The target is a bacterial type II toxin-antitoxin system protein containing a ParE-like toxin domain.

Target sequence: MIVKQSGIFSRRVKKLHPAEKQALDDVVKVIIEDPAIGELKVGDLTGVQVYKYKHKAQQNLLAYRFVEEELILTLLALGSHENFYRDLKKQ

Starting nanobody, numbered sequentially along the chain: EVQLVESGGGLVQPGGSLTLSCAASGSIISKNTSAWYRQAPGKKRELVAGIRPSGRTYYADSVKGRFTISRDNAKNSVYLQMNSLRAEDTAVYYCAVVDVSSSDLHHWGQGTLVTVSS

Folding the sequences together gives this model.
């Protein structure tokens, strides 16, 4: 499997504290094992899946795309509501 | 830094067999998805086979039924058994491990050449 990051995702990850990065890494490992787990989006976001997780009572949203026939996972955006969908639409 | 070293490549006749090995310098094979890729001259690198931490495997349609991916967690190694080799299997074969804690998300080997020729 190839895992890719968008530029927006990569920049967000660089701002995470170490505990937040560890929580993200654990979540990405879950997605790698079962890419179907995220909620599939429609409309302008067709082909995007969103996975919700909590870290220290804060809800986080992780957007990704998975191409099963190529085993390519693309991490698109990470955030907590309004900036998440704004960042996702900029891609 | 984790290193991956492929071995077992060489020249083989059509219909022959080879076993590729990939040894990791760290204890990462049990915890991470591993895969074999190949690249023939003038072609894009393509996925050949993969194995997840659960033990679930994947094979490209072109190799399904001929190739088997396996691992040995105690030896930190991943293997590719290649049977019924064809001329179109000629490529450089790469081992890769997905490691989300790595800045590059992956560890790659240097590659091992497999040549299938009469």
């Amino acid at each position: 499997m190839i895992v890719k990051q968008s530029g927006i995702f990569s920049r967000r990850v660089k701002k995470l504290h170490p505990a937040e990065k560890q929580a993200l890494d654990d979540v990405v490992k879950v997605i790698i094992e079962d890419p179907a787990i995220g909620e599939l989006k429609v409309g302008d976001l067709t082909g995007v899946q969103v996975y919700k997780y909590k870290h220290k009572a804060q809800q986080n949203l992780l957007a990704y795309r998975f191409v099963e026939e190529e085993l390519i996972l693309t991490l698109l955006a990470l955030g907590s509501h309004e900036n998440f969908y704004r960042d996702l639409k900029k891609q | 830094e984790v290193q991956l070293v492929e071995s077992g490549g060489g020249l083989v006749q059509p219909g022959g067999s080879l076993t590729l090995s990939c040894a990791a310098s760290g204890s990462i094979i049990s915890k991470n998805t591993s895969a074999w890729y190949r690249q023939a001259p003038g072609k894009k690198r393509e996925l050949v086979a993969g194995i997840r931490p659960s033990g679930r495997t994947y094979y490209a349609d072109s190799v399904k039924g001929r190739f088997t991916i396996s691992r040995d967690n105690a030896k930190n190694s991943v293997y590719l058994q290649m049977n019924s080799l064809r001329a179109e299997d000629t490529a450089v074969y790469y081992c890769a491990v997905v490691d989300v804690s790595s800045s590059d998300l992956h560890h790659w080997g240097q590659g091992t050449l497999v040549t299938v020729s009469s």

All structures and outcomes described here are computed predictions, not experimental measurements.

The first candidate carries R56Y+V98L. In the starting binder, Arg56 of CDR2 grazes target Glu33, and Val98 of CDR3 rests against target Met1. The binder bearing this pair is predicted to hold the target far less well than the start, which remains the incumbent. No reliable bound arrangement emerges, and the loss cannot be assigned to either substitution.

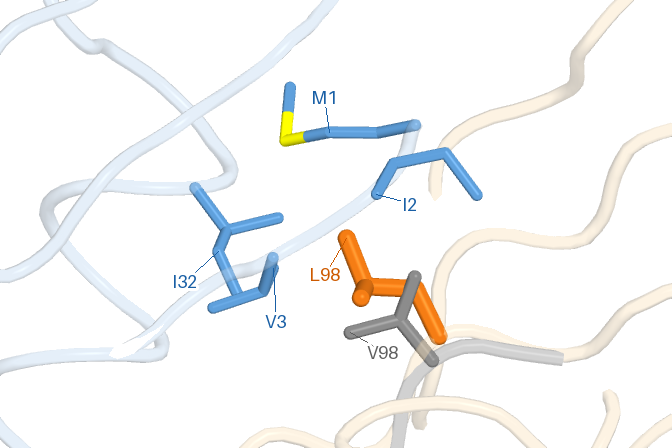
V98L overlaid on the earlier pose, with the old side chain gray, the new one orange, and target Met1, Ile2, Val3 and Ile32 blue. These views use one predicted model apiece and draw its polar contacts as dashes; the description keeps to bonds found in a majority of the models.

Y58N replaces a CDR2 tyrosine that contacts target Leu71 and hydrogen-bonds to the target's Glu69 backbone. The predicted result is improved binding, and this candidate becomes the incumbent. Asn58 keeps the Leu71 contact and bonds to target Glu68, suggesting that this acidic stretch suits a polar side chain without a ring. Elsewhere, binder Leu47 gains contact with target Glu70, while binder His106 loses a bond to the target's Met1 backbone.

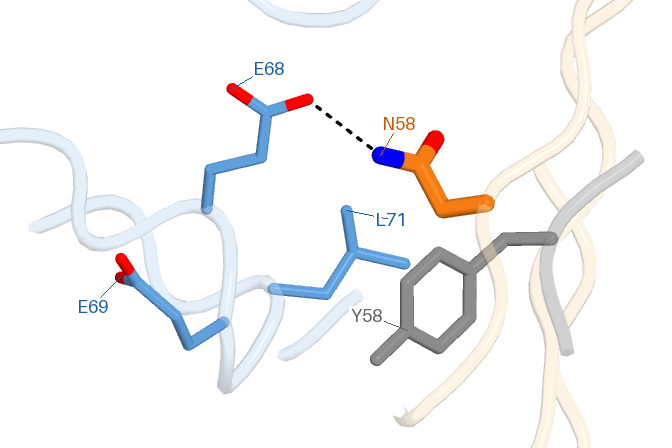
Y58N beside target Glu68, Glu69 and Leu71.

R52W changes a CDR2 arginine that lies against target Glu33 and bonds to its backbone. With this substitution, the binder is expected to bind better, and it is carried forward. Trp52 contacts target Met1, Glu33 and Leu71 and bonds to the Ile32 backbone. The broad ring probably covers enough nonpolar surface to outweigh two losses: binder Ser54's bond to Glu33 and binder Asn58's packing against Leu71.

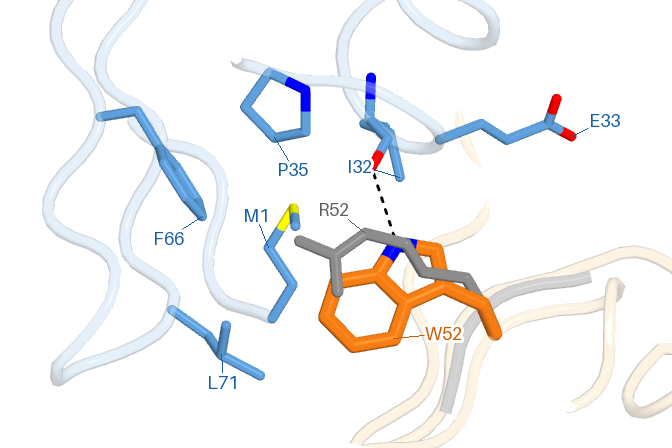
R52W among target Met1, Ile32, Glu33 and Leu71.

H106F alters a CDR3 histidine that contacts target Ile2 and Val3 and hydrogen-bonds to the Val3 backbone. Predicted affinity is severely compromised, so the incumbent stays. The candidate cannot be placed on the target with confidence, possibly because a phenyl ring cannot supply that hydrogen bond.

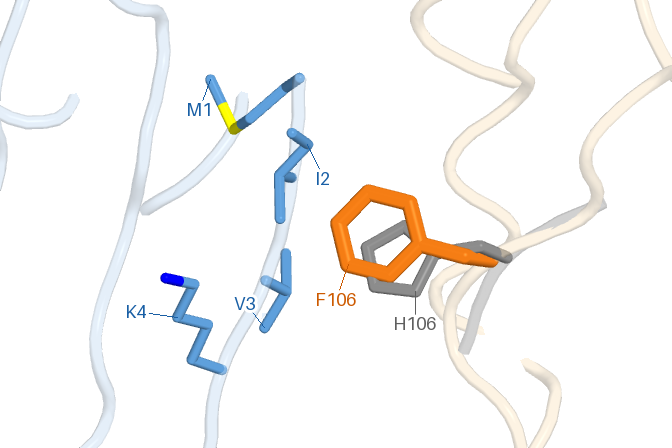
H106F overlaid on the earlier pose, near target Met1, Ile2, Val3 and Lys4.

V100H replaces the CDR3 valine lying against Asp25, Val28 and Lys29 on a target helix. The binder bearing it is predicted to attach far more weakly than the incumbent and is set aside. No dependable complex is obtained, but a polar ring may be a poor match for the surface that valine covers.

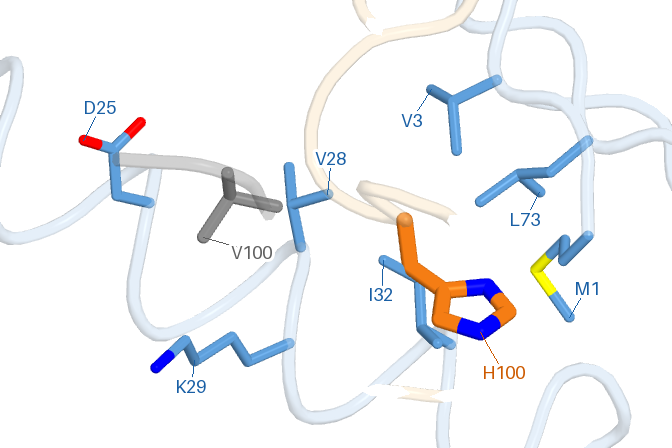
V100H overlaid on the earlier pose, near target Asp25, Val28, Lys29 and Ile32.

H106T returns to the binder histidine that touches target Ile2 and Val3 and bonds to the Val3 backbone. The computed result is greatly improved binding, making this the incumbent. Thr106 keeps the backbone bond without the packing. New hydrogen bonds link binder Arg56 to the target's Glu33 backbone and the binder's Ser103 backbone to target Gln5, while binder Tyr37 meets target Met1. A smaller polar residue may let CDR3 settle closer to the target strand.

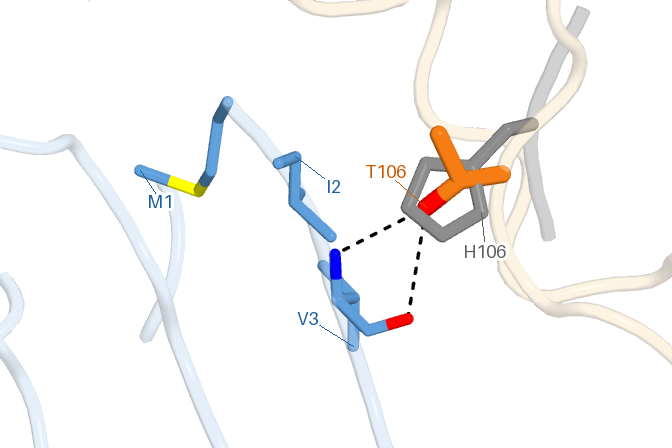
H106T beside target Met1, Ile2 and Val3.

P53L+N58K changes two CDR2 residues that make only marginal contact in the incumbent, Pro53 with target Glu33 and Asn58 with target Leu71. The binder ends up with better predicted binding, and both substitutions are retained. Lys58 lies along target Glu68, Glu69 and Leu71, while the Leu53 backbone and binder Thr33 bond to target Glu33. Lysine plausibly complements the negative charge, and replacing proline frees a backbone NH, but their contributions cannot be separated.

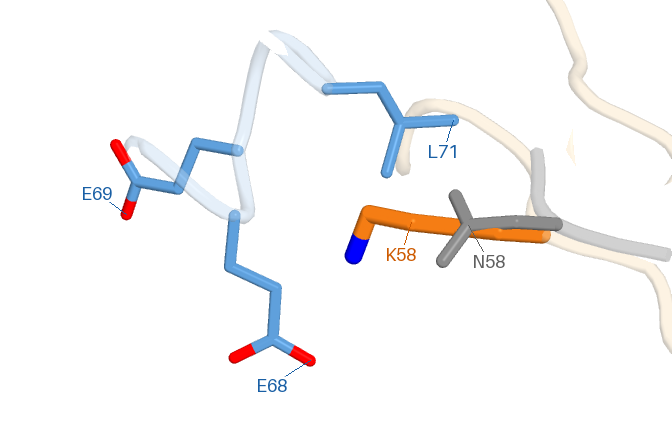
N58K beside target Glu68, Glu69 and Leu71.

T33V+L105F spans two binder loops. Thr33 of CDR1 touches target Ile32 and bonds to target Glu33, and Leu105 of CDR3 rests on target Val3 and Gln5. Modelled affinity is reduced, and the incumbent stands. Val33 keeps only the Ile32 contact, Phe105 additionally reaches target Phe9 and Leu75, and binder Leu53 leans on Glu33. The lost hydrogen bond may cost more than the added packing returns, although neither substitution is tested alone.

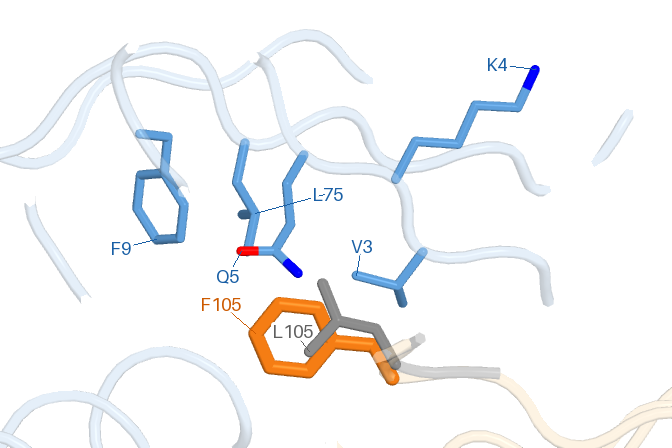
L105F among target Val3, Gln5, Phe9 and Leu75.

L53F+L105Y replaces binder Leu53, whose backbone bonds to target Glu33, and Leu105, which contacts target Val3 and Gln5. The binder bearing both is predicted to hold about as well as the incumbent, which is kept. Phe53 adds packing against Glu33, and Tyr105 extends to target Phe9 and Leu75. Binder Trp52 gains packing with target Ile32 and the binder's Val100 backbone bonds to target Lys21, but binder Thr33 loses its Glu33 bond. These gains and this loss may cancel.

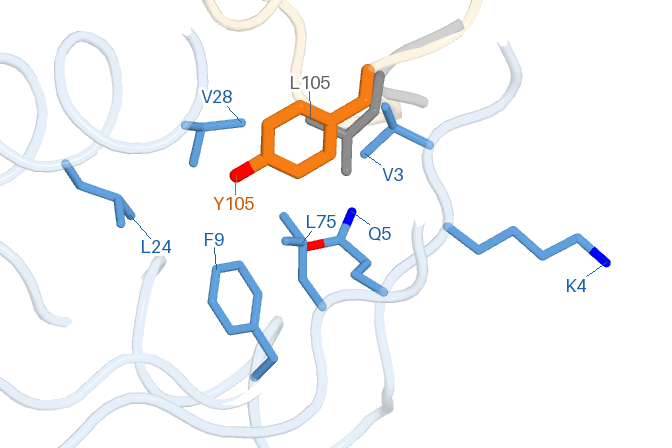
L105Y among target Val3, Gln5, Phe9 and Leu75.

T106I exchanges the CDR3 threonine that bonds to the target's Val3 backbone. The prediction is much poorer binding, so threonine stays. Ile106 touches target Ile2 but makes no hydrogen bond, and binder Leu47 and Lys58 lose or rearrange contacts with target Glu68 to Glu70. Because both side chains are beta-branched, the missing hydroxyl is a likely cause, though added bulk may contribute.

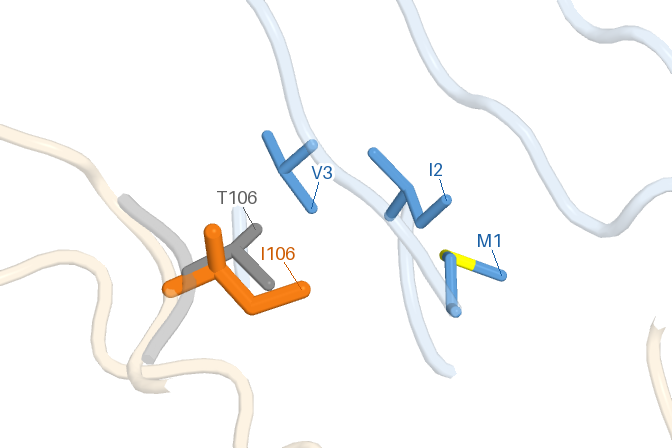
T106I beside target Met1, Ile2 and Val3.

W52N+V100Y replaces binder Trp52, which spans target Met1, Ile32, Glu33 and Leu71, and binder Val100, which sits on target Asp25, Val28 and Lys29. With this pair, the binder is expected to bind worse, and neither substitution is kept. Asn52 engages only Glu33, and Tyr100 trades Lys29 for target Leu75. Binder Lys58 and Ser103 also lose their respective contacts with target Glu69 and Gln5. Reduced coverage at position 52, extra bulk at 100, or both could be responsible.

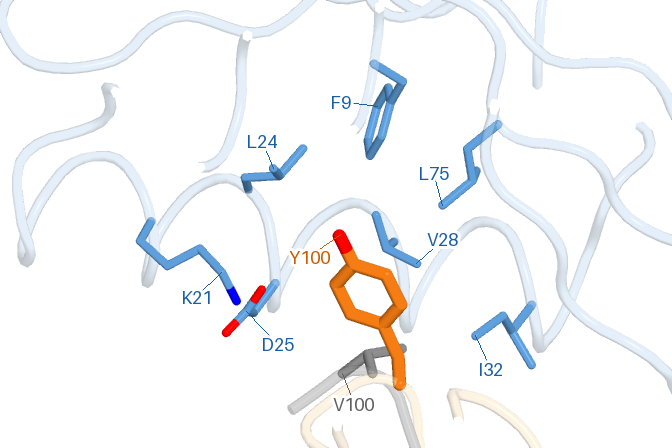
V100Y among target Asp25, Val28, Ile32 and Leu75.

W52K+T106W removes the same tryptophan from target Met1, Ile32, Glu33 and Leu71, along with the threonine bonded to the target's Val3 backbone. Predicted affinity falls sharply, leaving the incumbent in place. No trustworthy binding geometry is found. The result is consistent with the other large hydrophobic residues tried at binder position 106, but Lys52 may share the responsibility.

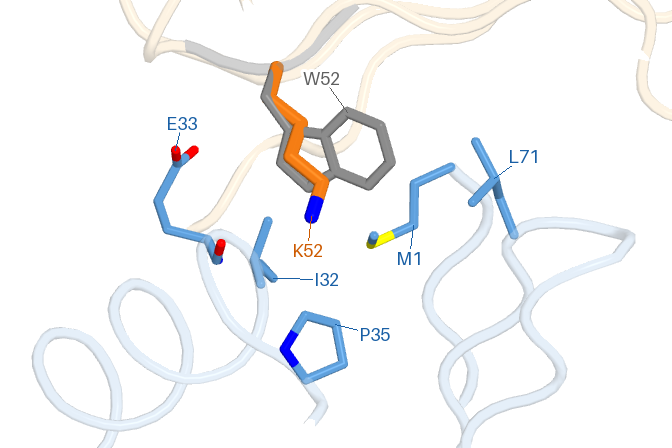
W52K overlaid on the earlier pose, near target Met1, Ile32, Glu33 and Leu71.

V100N changes only the binder valine on target Asp25, Val28 and Lys29. The binder bearing it is modelled as gripping far more weakly than the incumbent and is dropped. Asn100 bonds to the Asp25 backbone and touches target Val28 and Ile32, while binder Lys58 and Ser103 again let go of target Glu69 and Gln5. A new hydrogen bond apparently cannot replace valine's compact nonpolar fit.

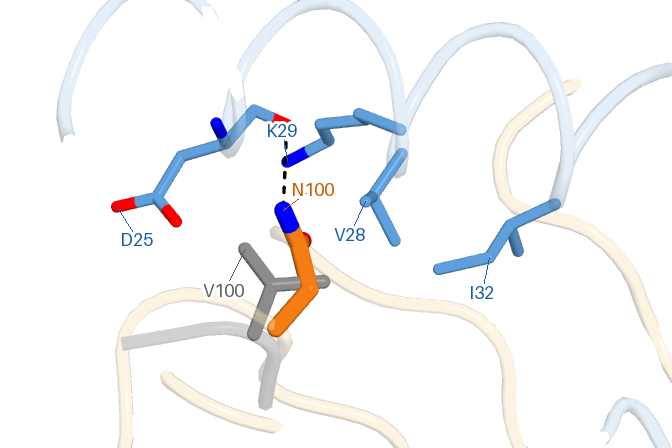
V100N beside target Asp25, Val28, Lys29 and Ile32.

S101T modifies a CDR3 serine that just brushes target Asp25. The computed result is essentially unaffected binding, and the incumbent is retained. Thr101 only skims target Lys21 and Asp25, so its extra methyl group probably finds little to cover.

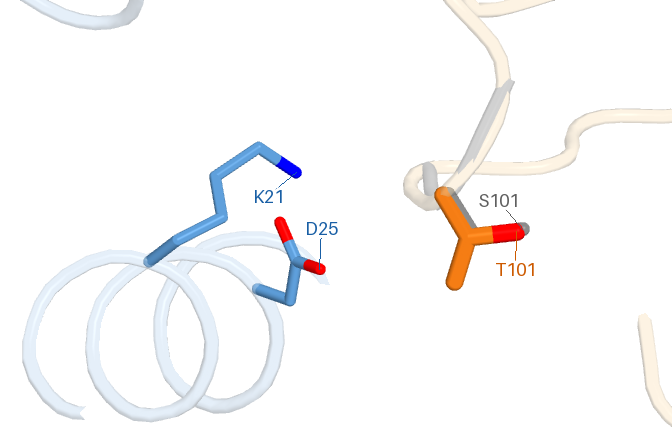
S101T near target Lys21 and Asp25.

S34W replaces a CDR1 serine in faint contact with target Met1. The binder ends up with worse predicted binding, so serine is kept. Trp34 makes similarly faint contact with Met1, and the contacts do not explain the decline.

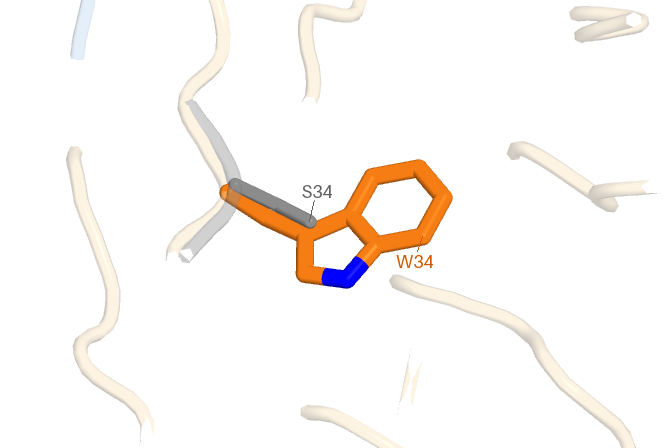
S34W, with no target residue close enough to be drawn.

S103E changes a CDR3 serine whose backbone bonds to target Gln5. Predicted affinity is about the same, and the substitution is not adopted. Glu103 preserves the bond, which presumably depends little on the side chain.

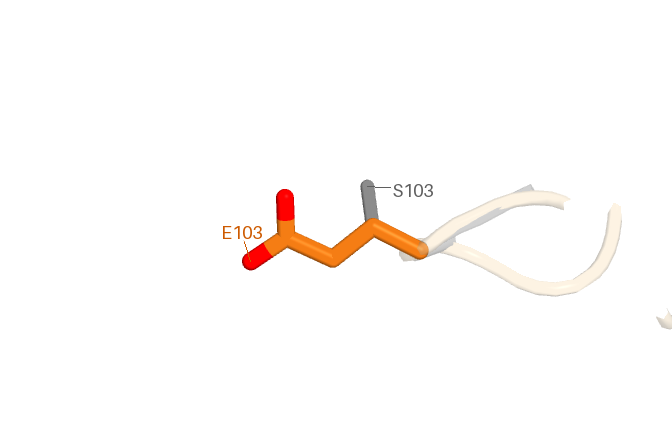
S103E, with no target residue near enough to appear.

The best design overall carries R52W+P53L+Y58K+H106T relative to the start. It is predicted to bind far better than the starting nanobody, and its interface is modelled with confidence.

Final sequence: EVQLVESGGGLVQPGGSLTLSCAASGSIISKNTSAWYRQAPGKKRELVAGIWLSGRTKYADSVKGRFTISRDNAKNSVYLQMNSLRAEDTAVYYCAVVDVSSSDLTHWGQGTLVTVSS

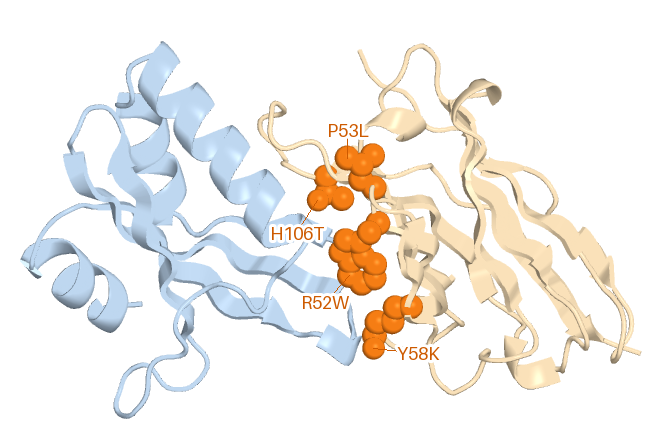
The whole final complex, with the target pale blue, the binder pale orange and side chains that differ from the start as orange spheres.

The predictions favor a binder that engages the target's N-terminal strand, the helix from Asp25 to Glu33, and the stretch from Glu68 to Leu71. In CDR3, they favor a small hydrogen-bonding threonine at 106 facing the target's Val3 backbone and a compact nonpolar valine at 100 against the helix. In CDR2, they favor tryptophan at 52 to bridge all three regions, and a nonaromatic polar residue at 58 beside the target's glutamates, with lysine doing best when paired with Leu53. Binder Thr33 and the CDR2 backbone supply hydrogen bonds to target Glu33, while framework Tyr37, Leu47 and Trp108 of the binder together cover target Ile2, Glu70 and Leu71.

The predictions disfavor larger hydrophobic residues at binder position 106, histidine or asparagine at 100, and tryptophan at 34. Aromatic residues at 105 reach more of the target but bring no predicted gain in the pairs tested, and positions 101 and 103 tolerate the substitutions tried without benefiting from them.